Biochemist: The target is a bacterial TfoX N-terminal domain-containing protein: MPRKPAGKSTLKSNRTSVRKSAPAPDRKSDGFTEFVLDQLAEVRGVTCRAMFGGYGLYQNATFFGIIHRGRLYFKTDERTRTAYVARGMKPFRPNSKQTLKSYYEVPVEVIEDAEQLVTWATQASA

The starting nanobody, numbered sequentially like the target, is: QVQLVESGGGLVQAGGSLRLSCAASGFTSSNYASAWFRRAPGKEREFVAAINSYFGTTYYTDSVKGRFTISRDHAKNTVSLQMNSLRPEDTAVYYCARGRRARRSNWEASADYWGQGTRVTVSA

The two are predicted to dock like this:
Amino acid sequence: MPRKPAGKSTLKSNRTSVRKSAPAPDRKSDGFTEFVLDQLAEVRGVTCRAMFGGYGLYQNATFFGIIHRGRLYFKTDERTRTAYVARGMKPFRPNSKQTLKSYYEVPVEVIEDAEQLVTWATQASA
Amino acid sequence: QVQLVESGGGLVQAGGSLRLSCAASGFTSSNYASAWFRRAPGKEREFVAAINSYFGTTYYTDSVKGRFTISRDHAKNTVSLQMNSLRPEDTAVYYCARGRRARRSNWEASADYWGQGTRVTVSA
């Protein structure tokens, strides 16, 4: 169980120095992040906060996604993970030593289809 | 003011080739998916080809696969449709379109902006 900790605790464990949004990560992640947010525009309450090496995605107060190095990951549970695994997606590994087992990569074919991406994001933020 | 302007249409013999271009202006973002549609005389407008704004993934209707190639030039803000091995049934007005949120189940509903079209006539 990832205790929602890696995603949320990353923001929380930087309790004093990250109260304000950190600058956007270097590289082209801004373009990918903009694309993802545009695809999710019909989902009310989606916000994006900079974090180490990427962005955290929230719906209202619920952390549900991670953007890291041009890839998108959504929170999963036993019910929703099946669709990710069926498409060969793997859990998020922020480094060679850690794996966030409840966050799985969102496949490109879902990201580029706004209807599917909204469905998957809504499931992740529920 | 956003605008899409198609060019490159004309009259061509069956088996020939044409290259259509779509020049875009006034767009504030490069995150648009671009597409080509066509309307043959007496028929409804149909999807021909699309290219994804970020990933560059291409899509084609079955009747043009292997003959038509969609491509984009980010620097010139243009999208092109290379049409080879043309047939009389490719005769149509061809429209360029752009949309921010591609819906692969319905390309026409994904289109937010349309050009005025360029006529392609393929003679037997």

All structures and effects on binding here are computed rather than measured. What does F55L in the nanobody's CDR2 do?

Structural biologist: Predicted binding is much weaker. F55 rests against target F32, F35, V108, I111 and E112, whereas the leucine variant cannot be placed reliably. This largely hydrophobic patch probably needs the broader aromatic ring.

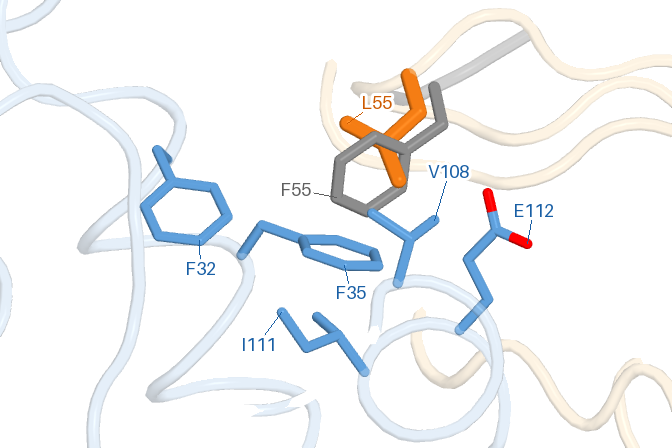
F55L beside target F32, F35, V108, I111 and E112, with the old side chain gray, the new orange and target residues blue. Each close-up shows one of several predicted models, with close polar atoms joined by dashes; only those that persist from model to model count as bonds in the text.

Biochemist: What about S53D/R104N?

Structural biologist: The modelled interaction gets weaker. In CDR3, N104 still touches target D113 but lacks arginine's salt bridge to E112, while D53 in CDR2 finds no lasting partner. The nanobody shifts, and its N31 and R100 lose their bonds to target D38. Making the binder more negative probably suits this acidic surface poorly.

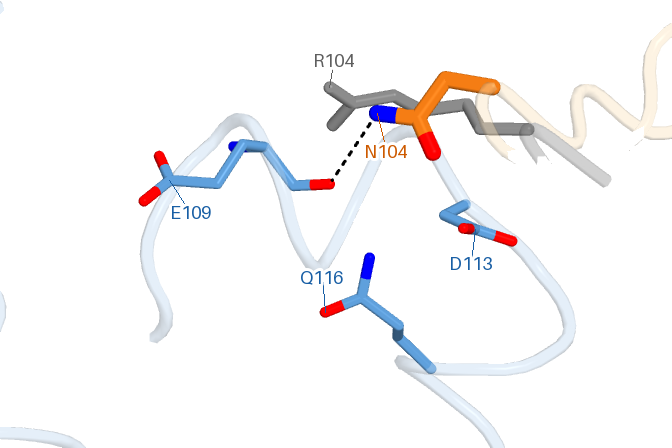
R104N near target E109, D113 and Q116.

Biochemist: And R100H/S105N, both in CDR3?

Structural biologist: That pair is predicted to be strongly deleterious. In the parent sequence, R100 forms a salt bridge with target D38, and S105 hydrogen-bonds to target E115. The variant has no dependable binding geometry, so I cannot apportion the damage.

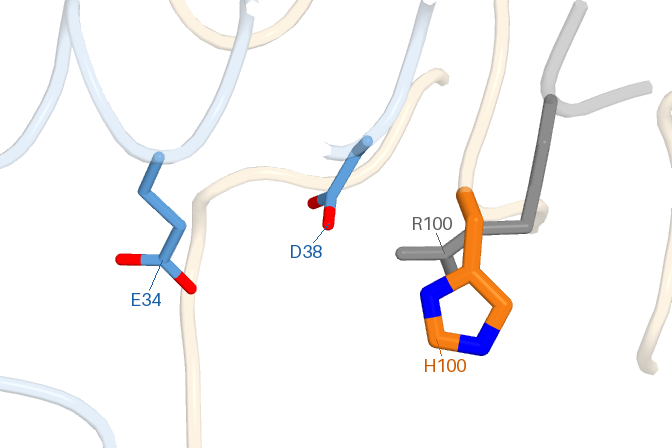
R100H near target E34 and D38.

Biochemist: How does Y54D/A102V fare?

Structural biologist: The modelled interface deteriorates sharply. Y54 normally lies against target G31, F32 and F35, while A102 bonds backbone to backbone with target A114. The variant's placement is uncertain, but a charge beside those rings or a branched side chain at the backbone contact could each be costly.

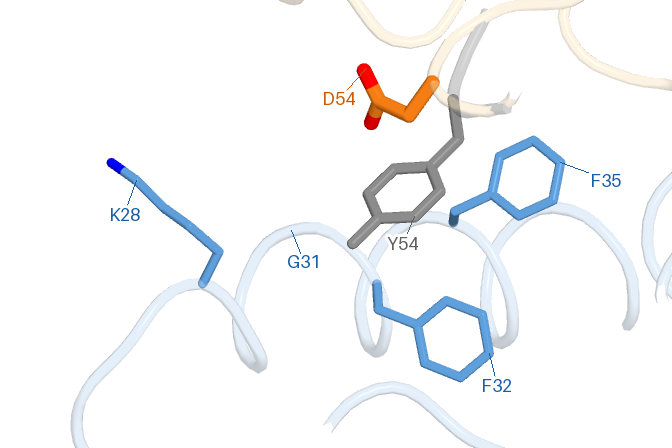
Y54D overlaid on the parent pose, near target G31, F32 and F35.

Biochemist: What happens with T57V/R100N?

Structural biologist: It is computed to be highly unfavorable, and no convincing complex emerges. Valine lacks the hydroxyl that T57, in CDR2, offers target E112, and asparagine cannot reproduce the salt bridge to target D38. Either loss might matter.

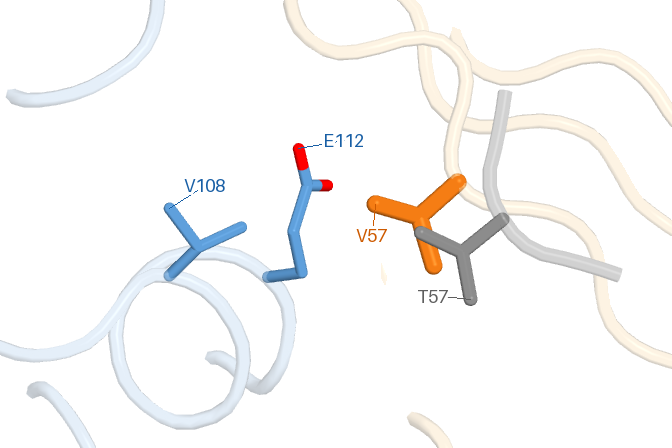
T57V beside target V108 and E112.

Biochemist: And R101N in CDR3?

Structural biologist: Predicted binding is weaker. Arginine leans on target D38 and A114, whereas asparagine only grazes D113 and A114. The nanobody moves, losing the bonds from its A102 to target A114 and its S105 to target E115. The long side chain may help seat the loop.

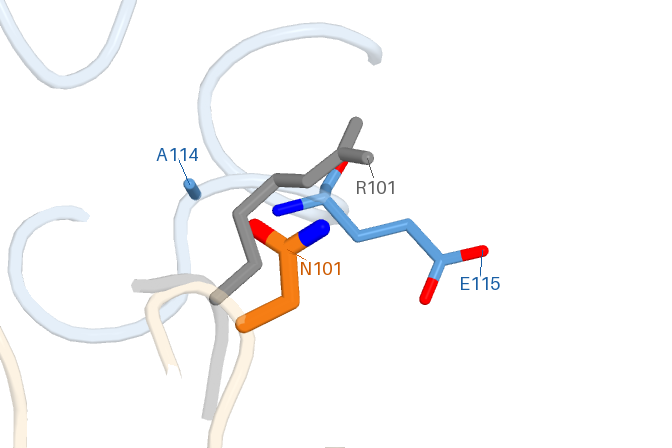
R101N near target A114 and E115.

Biochemist: What about Y54F/A102S?

Structural biologist: The modelled interface improves, and this becomes the parent sequence. F54 keeps tyrosine's contacts with target G31, F32 and F35. S102 retains the backbone bond to target A114, adds hydrogen bonds to Q39 and the E112 backbone, and nestles against F35 and E112. Binder R103 also gains a backbone bond to target E112. This network seems to outweigh the loss of the N31 and R100 bonds to target D38.

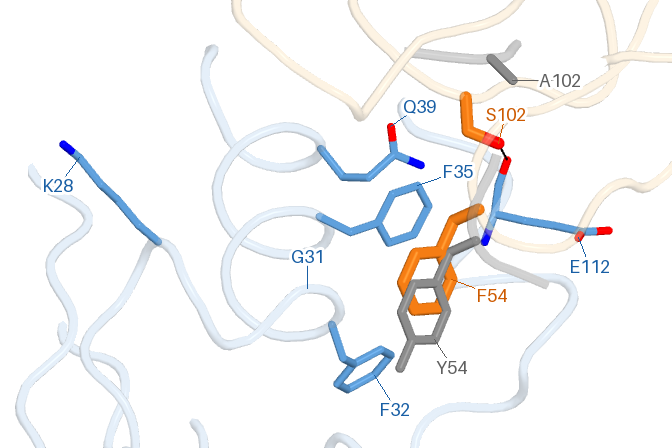
Y54F/A102S with target G31, F32, F35, Q39 and E112.

Biochemist: From there, what does R103S/R104H do?

Structural biologist: The modelled interaction gets far weaker. R103 and R104 form salt bridges with target E115 and E112, respectively. Serine merely brushes the target, and histidine keeps only the contact with target D113. These neighboring acidic residues appear to favor long, positive side chains.

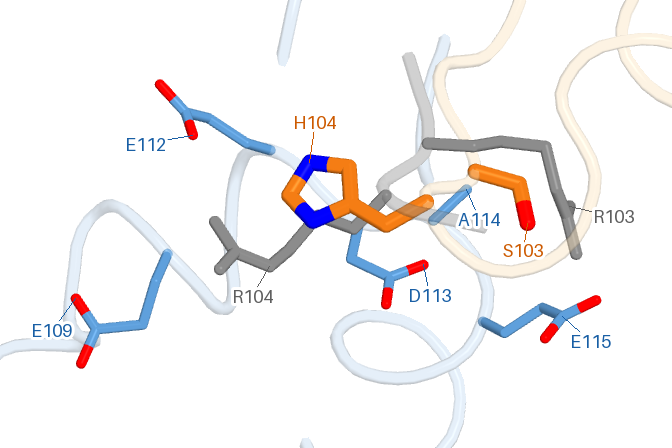
R103S/R104H near target E109, E112, D113 and E115.

Biochemist: How about R101K/R104Y?

Structural biologist: This variant is predicted to be severely deleterious, with no trustworthy pose. In the parent sequence, R101 now contacts target Q39 and A114 and pairs with E42. Lysine keeps the charge but has fewer hydrogen-bonding options, while tyrosine removes the charge at 104. The pair alone cannot separate these effects.

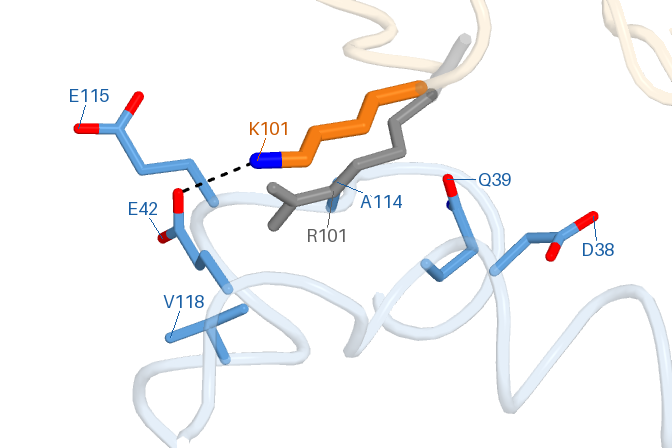
R101K near target D38, Q39, E42 and A114.

Biochemist: And R104Y by itself?

Structural biologist: Predicted binding is again much weaker, so this mutation suffices. R104 lies along target E109, E112 and D113, and with tyrosine there the nanobody has no reliable placement. A neutral ring presumably cannot replace the charge pairing.

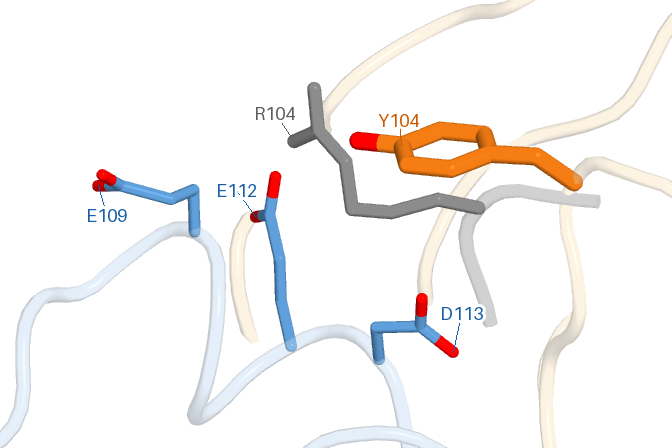
R104Y overlaid on the parent pose, beside target E109, E112 and D113.

Biochemist: What does R101G do?

Structural biologist: The modelled interface deteriorates greatly. Glycine gives up the salt bridge to target E42 and the hydrogen bond to the Q39 backbone, makes no persistent contact, and the nanobody shifts. Added loop flexibility may contribute too.

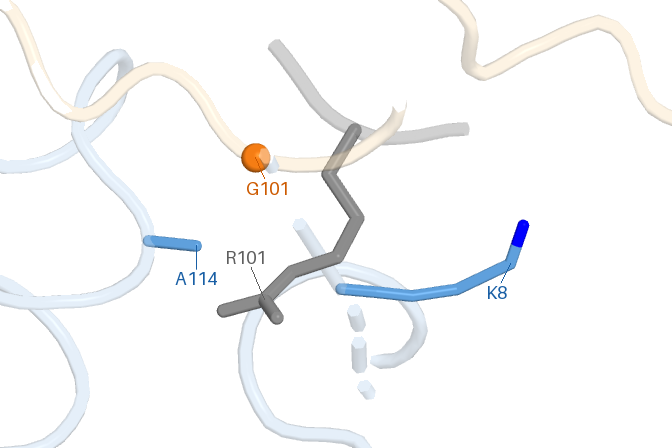
R101G with target K8 and A114, the parent overlaid on the new pose.

Biochemist: What about the reversion S102A?

Structural biologist: It is computed to be unfavorable. Alanine keeps only the backbone bond to target A114. The pose changes, and binder R103 loses its backbone bond to target E112, although R100 regains its salt bridge to target D38. Since F54 stays, this isolates a benefit of serine, probably through its hydroxyl.

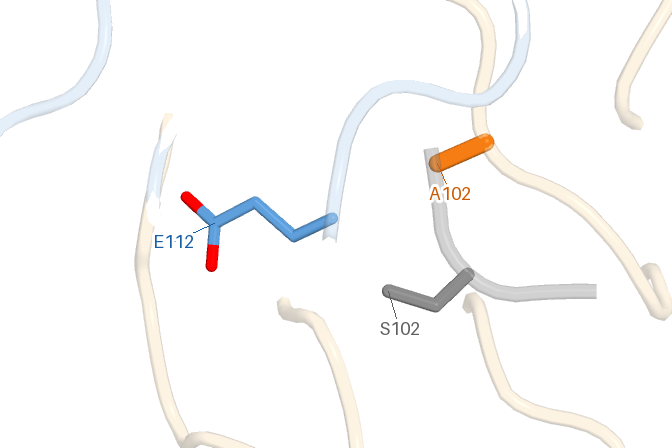
S102A beside target E112.

Biochemist: And N31R in CDR1?

Structural biologist: The modelled interaction gets weaker. N31 touches target F35 and D38; arginine keeps the F35 contact and adds salt bridges to E34 and D38. Binder N106 loses a hydrogen bond to target E115, but the contacts do not clearly explain the result.

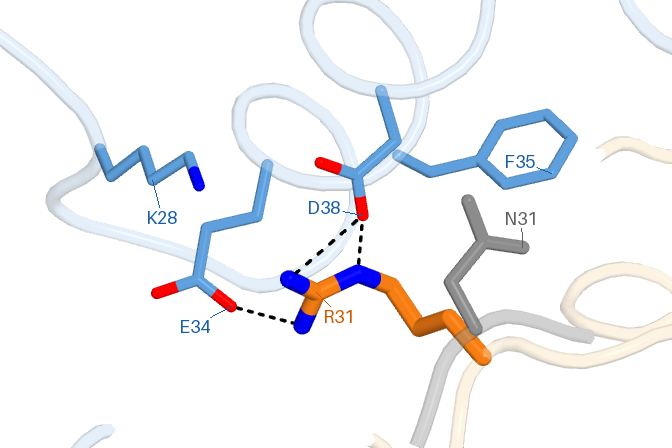
N31R near target E34, F35 and D38.

Biochemist: How does S102A/S110A fare?

Structural biologist: Predicted binding is far weaker. Position 102 again loses its bond to the target's E112 backbone, and binder R101 no longer lies against target Q39. Position 110, also in CDR3, has no stable target contact as either residue, so any added cost from it may be indirect.

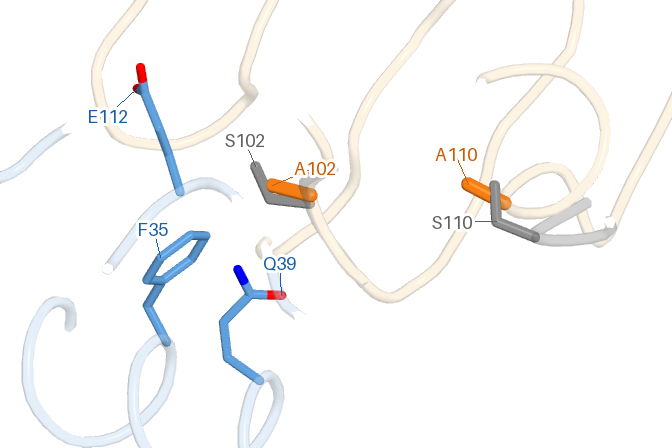
S102A/S110A with target F35, Q39 and E112.

Biochemist: What happens with F54V/T57L?

Structural biologist: The pair is computed to be very unfavorable. Valine still reaches target F32 and F35 but not G31. Leucine touches target V108 and E112 but loses threonine's hydrogen bond. The nanobody shifts, separating its F55 from target F35. Hydrophobicity alone seems insufficient in CDR2, though either mutation could be responsible.

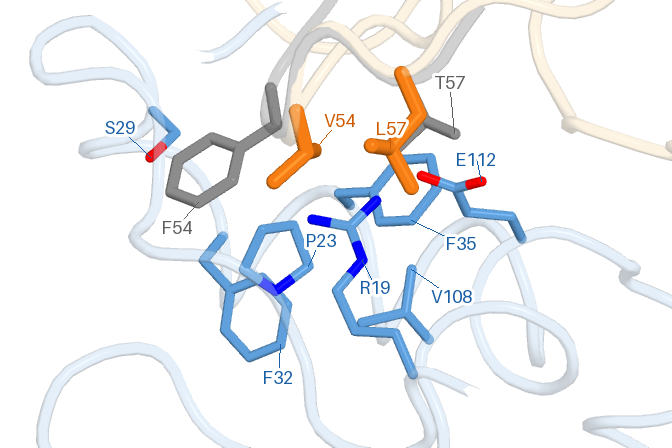
F54V/T57L near target F32, F35, V108 and E112.

Biochemist: And N31T?

Structural biologist: It is predicted to be beneficial and is carried forward. Threonine gives up asparagine's contacts with target F35 and D38, but neighboring binder Y32 now settles against both and hydrogen-bonds to D38. The gain plausibly comes from letting that tyrosine engage.

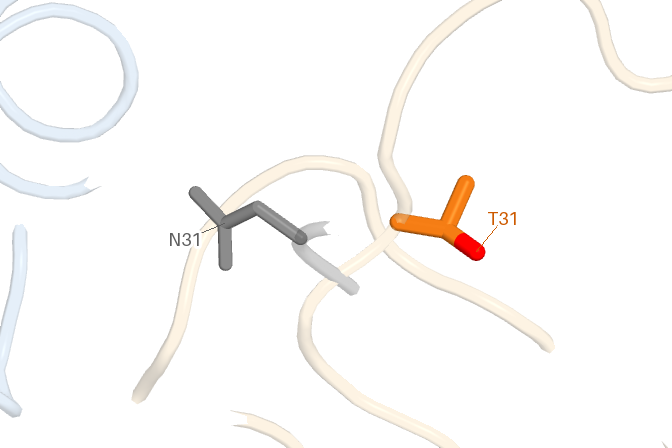
N31T, with the parent overlaid on the new pose and no target residue close enough to draw.

Biochemist: Which design is best overall?

Structural biologist: The one carrying N31T/Y54F/A102S: QVQLVESGGGLVQAGGSLRLSCAASGFTSSTYASAWFRRAPGKEREFVAAINSFFGTTYYTDSVKGRFTISRDHAKNTVSLQMNSLRPEDTAVYYCARGRRSRRSNWEASADYWGQGTRVTVSA

Its predicted binding is much stronger than the starting nanobody's, with moderate confidence in the modelled interface.

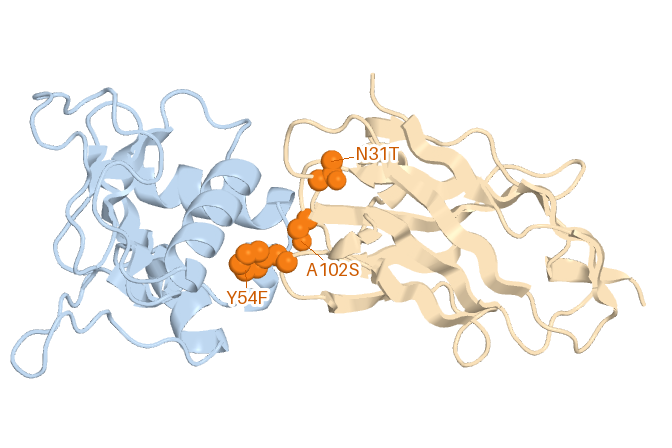
The final complex, with the target pale blue, the nanobody pale orange and the N31T/Y54F/A102S side chains as orange spheres.

Biochemist: So what does this target want from a binder?

Structural biologist: The predictions favor aromatic rings at binder positions 54 and 55, covering the helical patch around target F32, F35, V108 and I111. Nearby, binder Y32 and T57 supply hydrogen bonds to target D38 and E112, and threonine is preferred at binder position 31.

In CDR3, they favor arginines at 101, 103 and 104, paired with target E42, E115 and E112, although 103 is never changed alone. A small, polar serine at 102 ties the loop to the target's backbone at E112 and A114.

They disfavor replacing the CDR2 rings with smaller or acidic side chains and removing the CDR3 arginines. Positive charge does not help everywhere, though: arginine at binder position 31 adds salt bridges, yet predicted binding is weaker.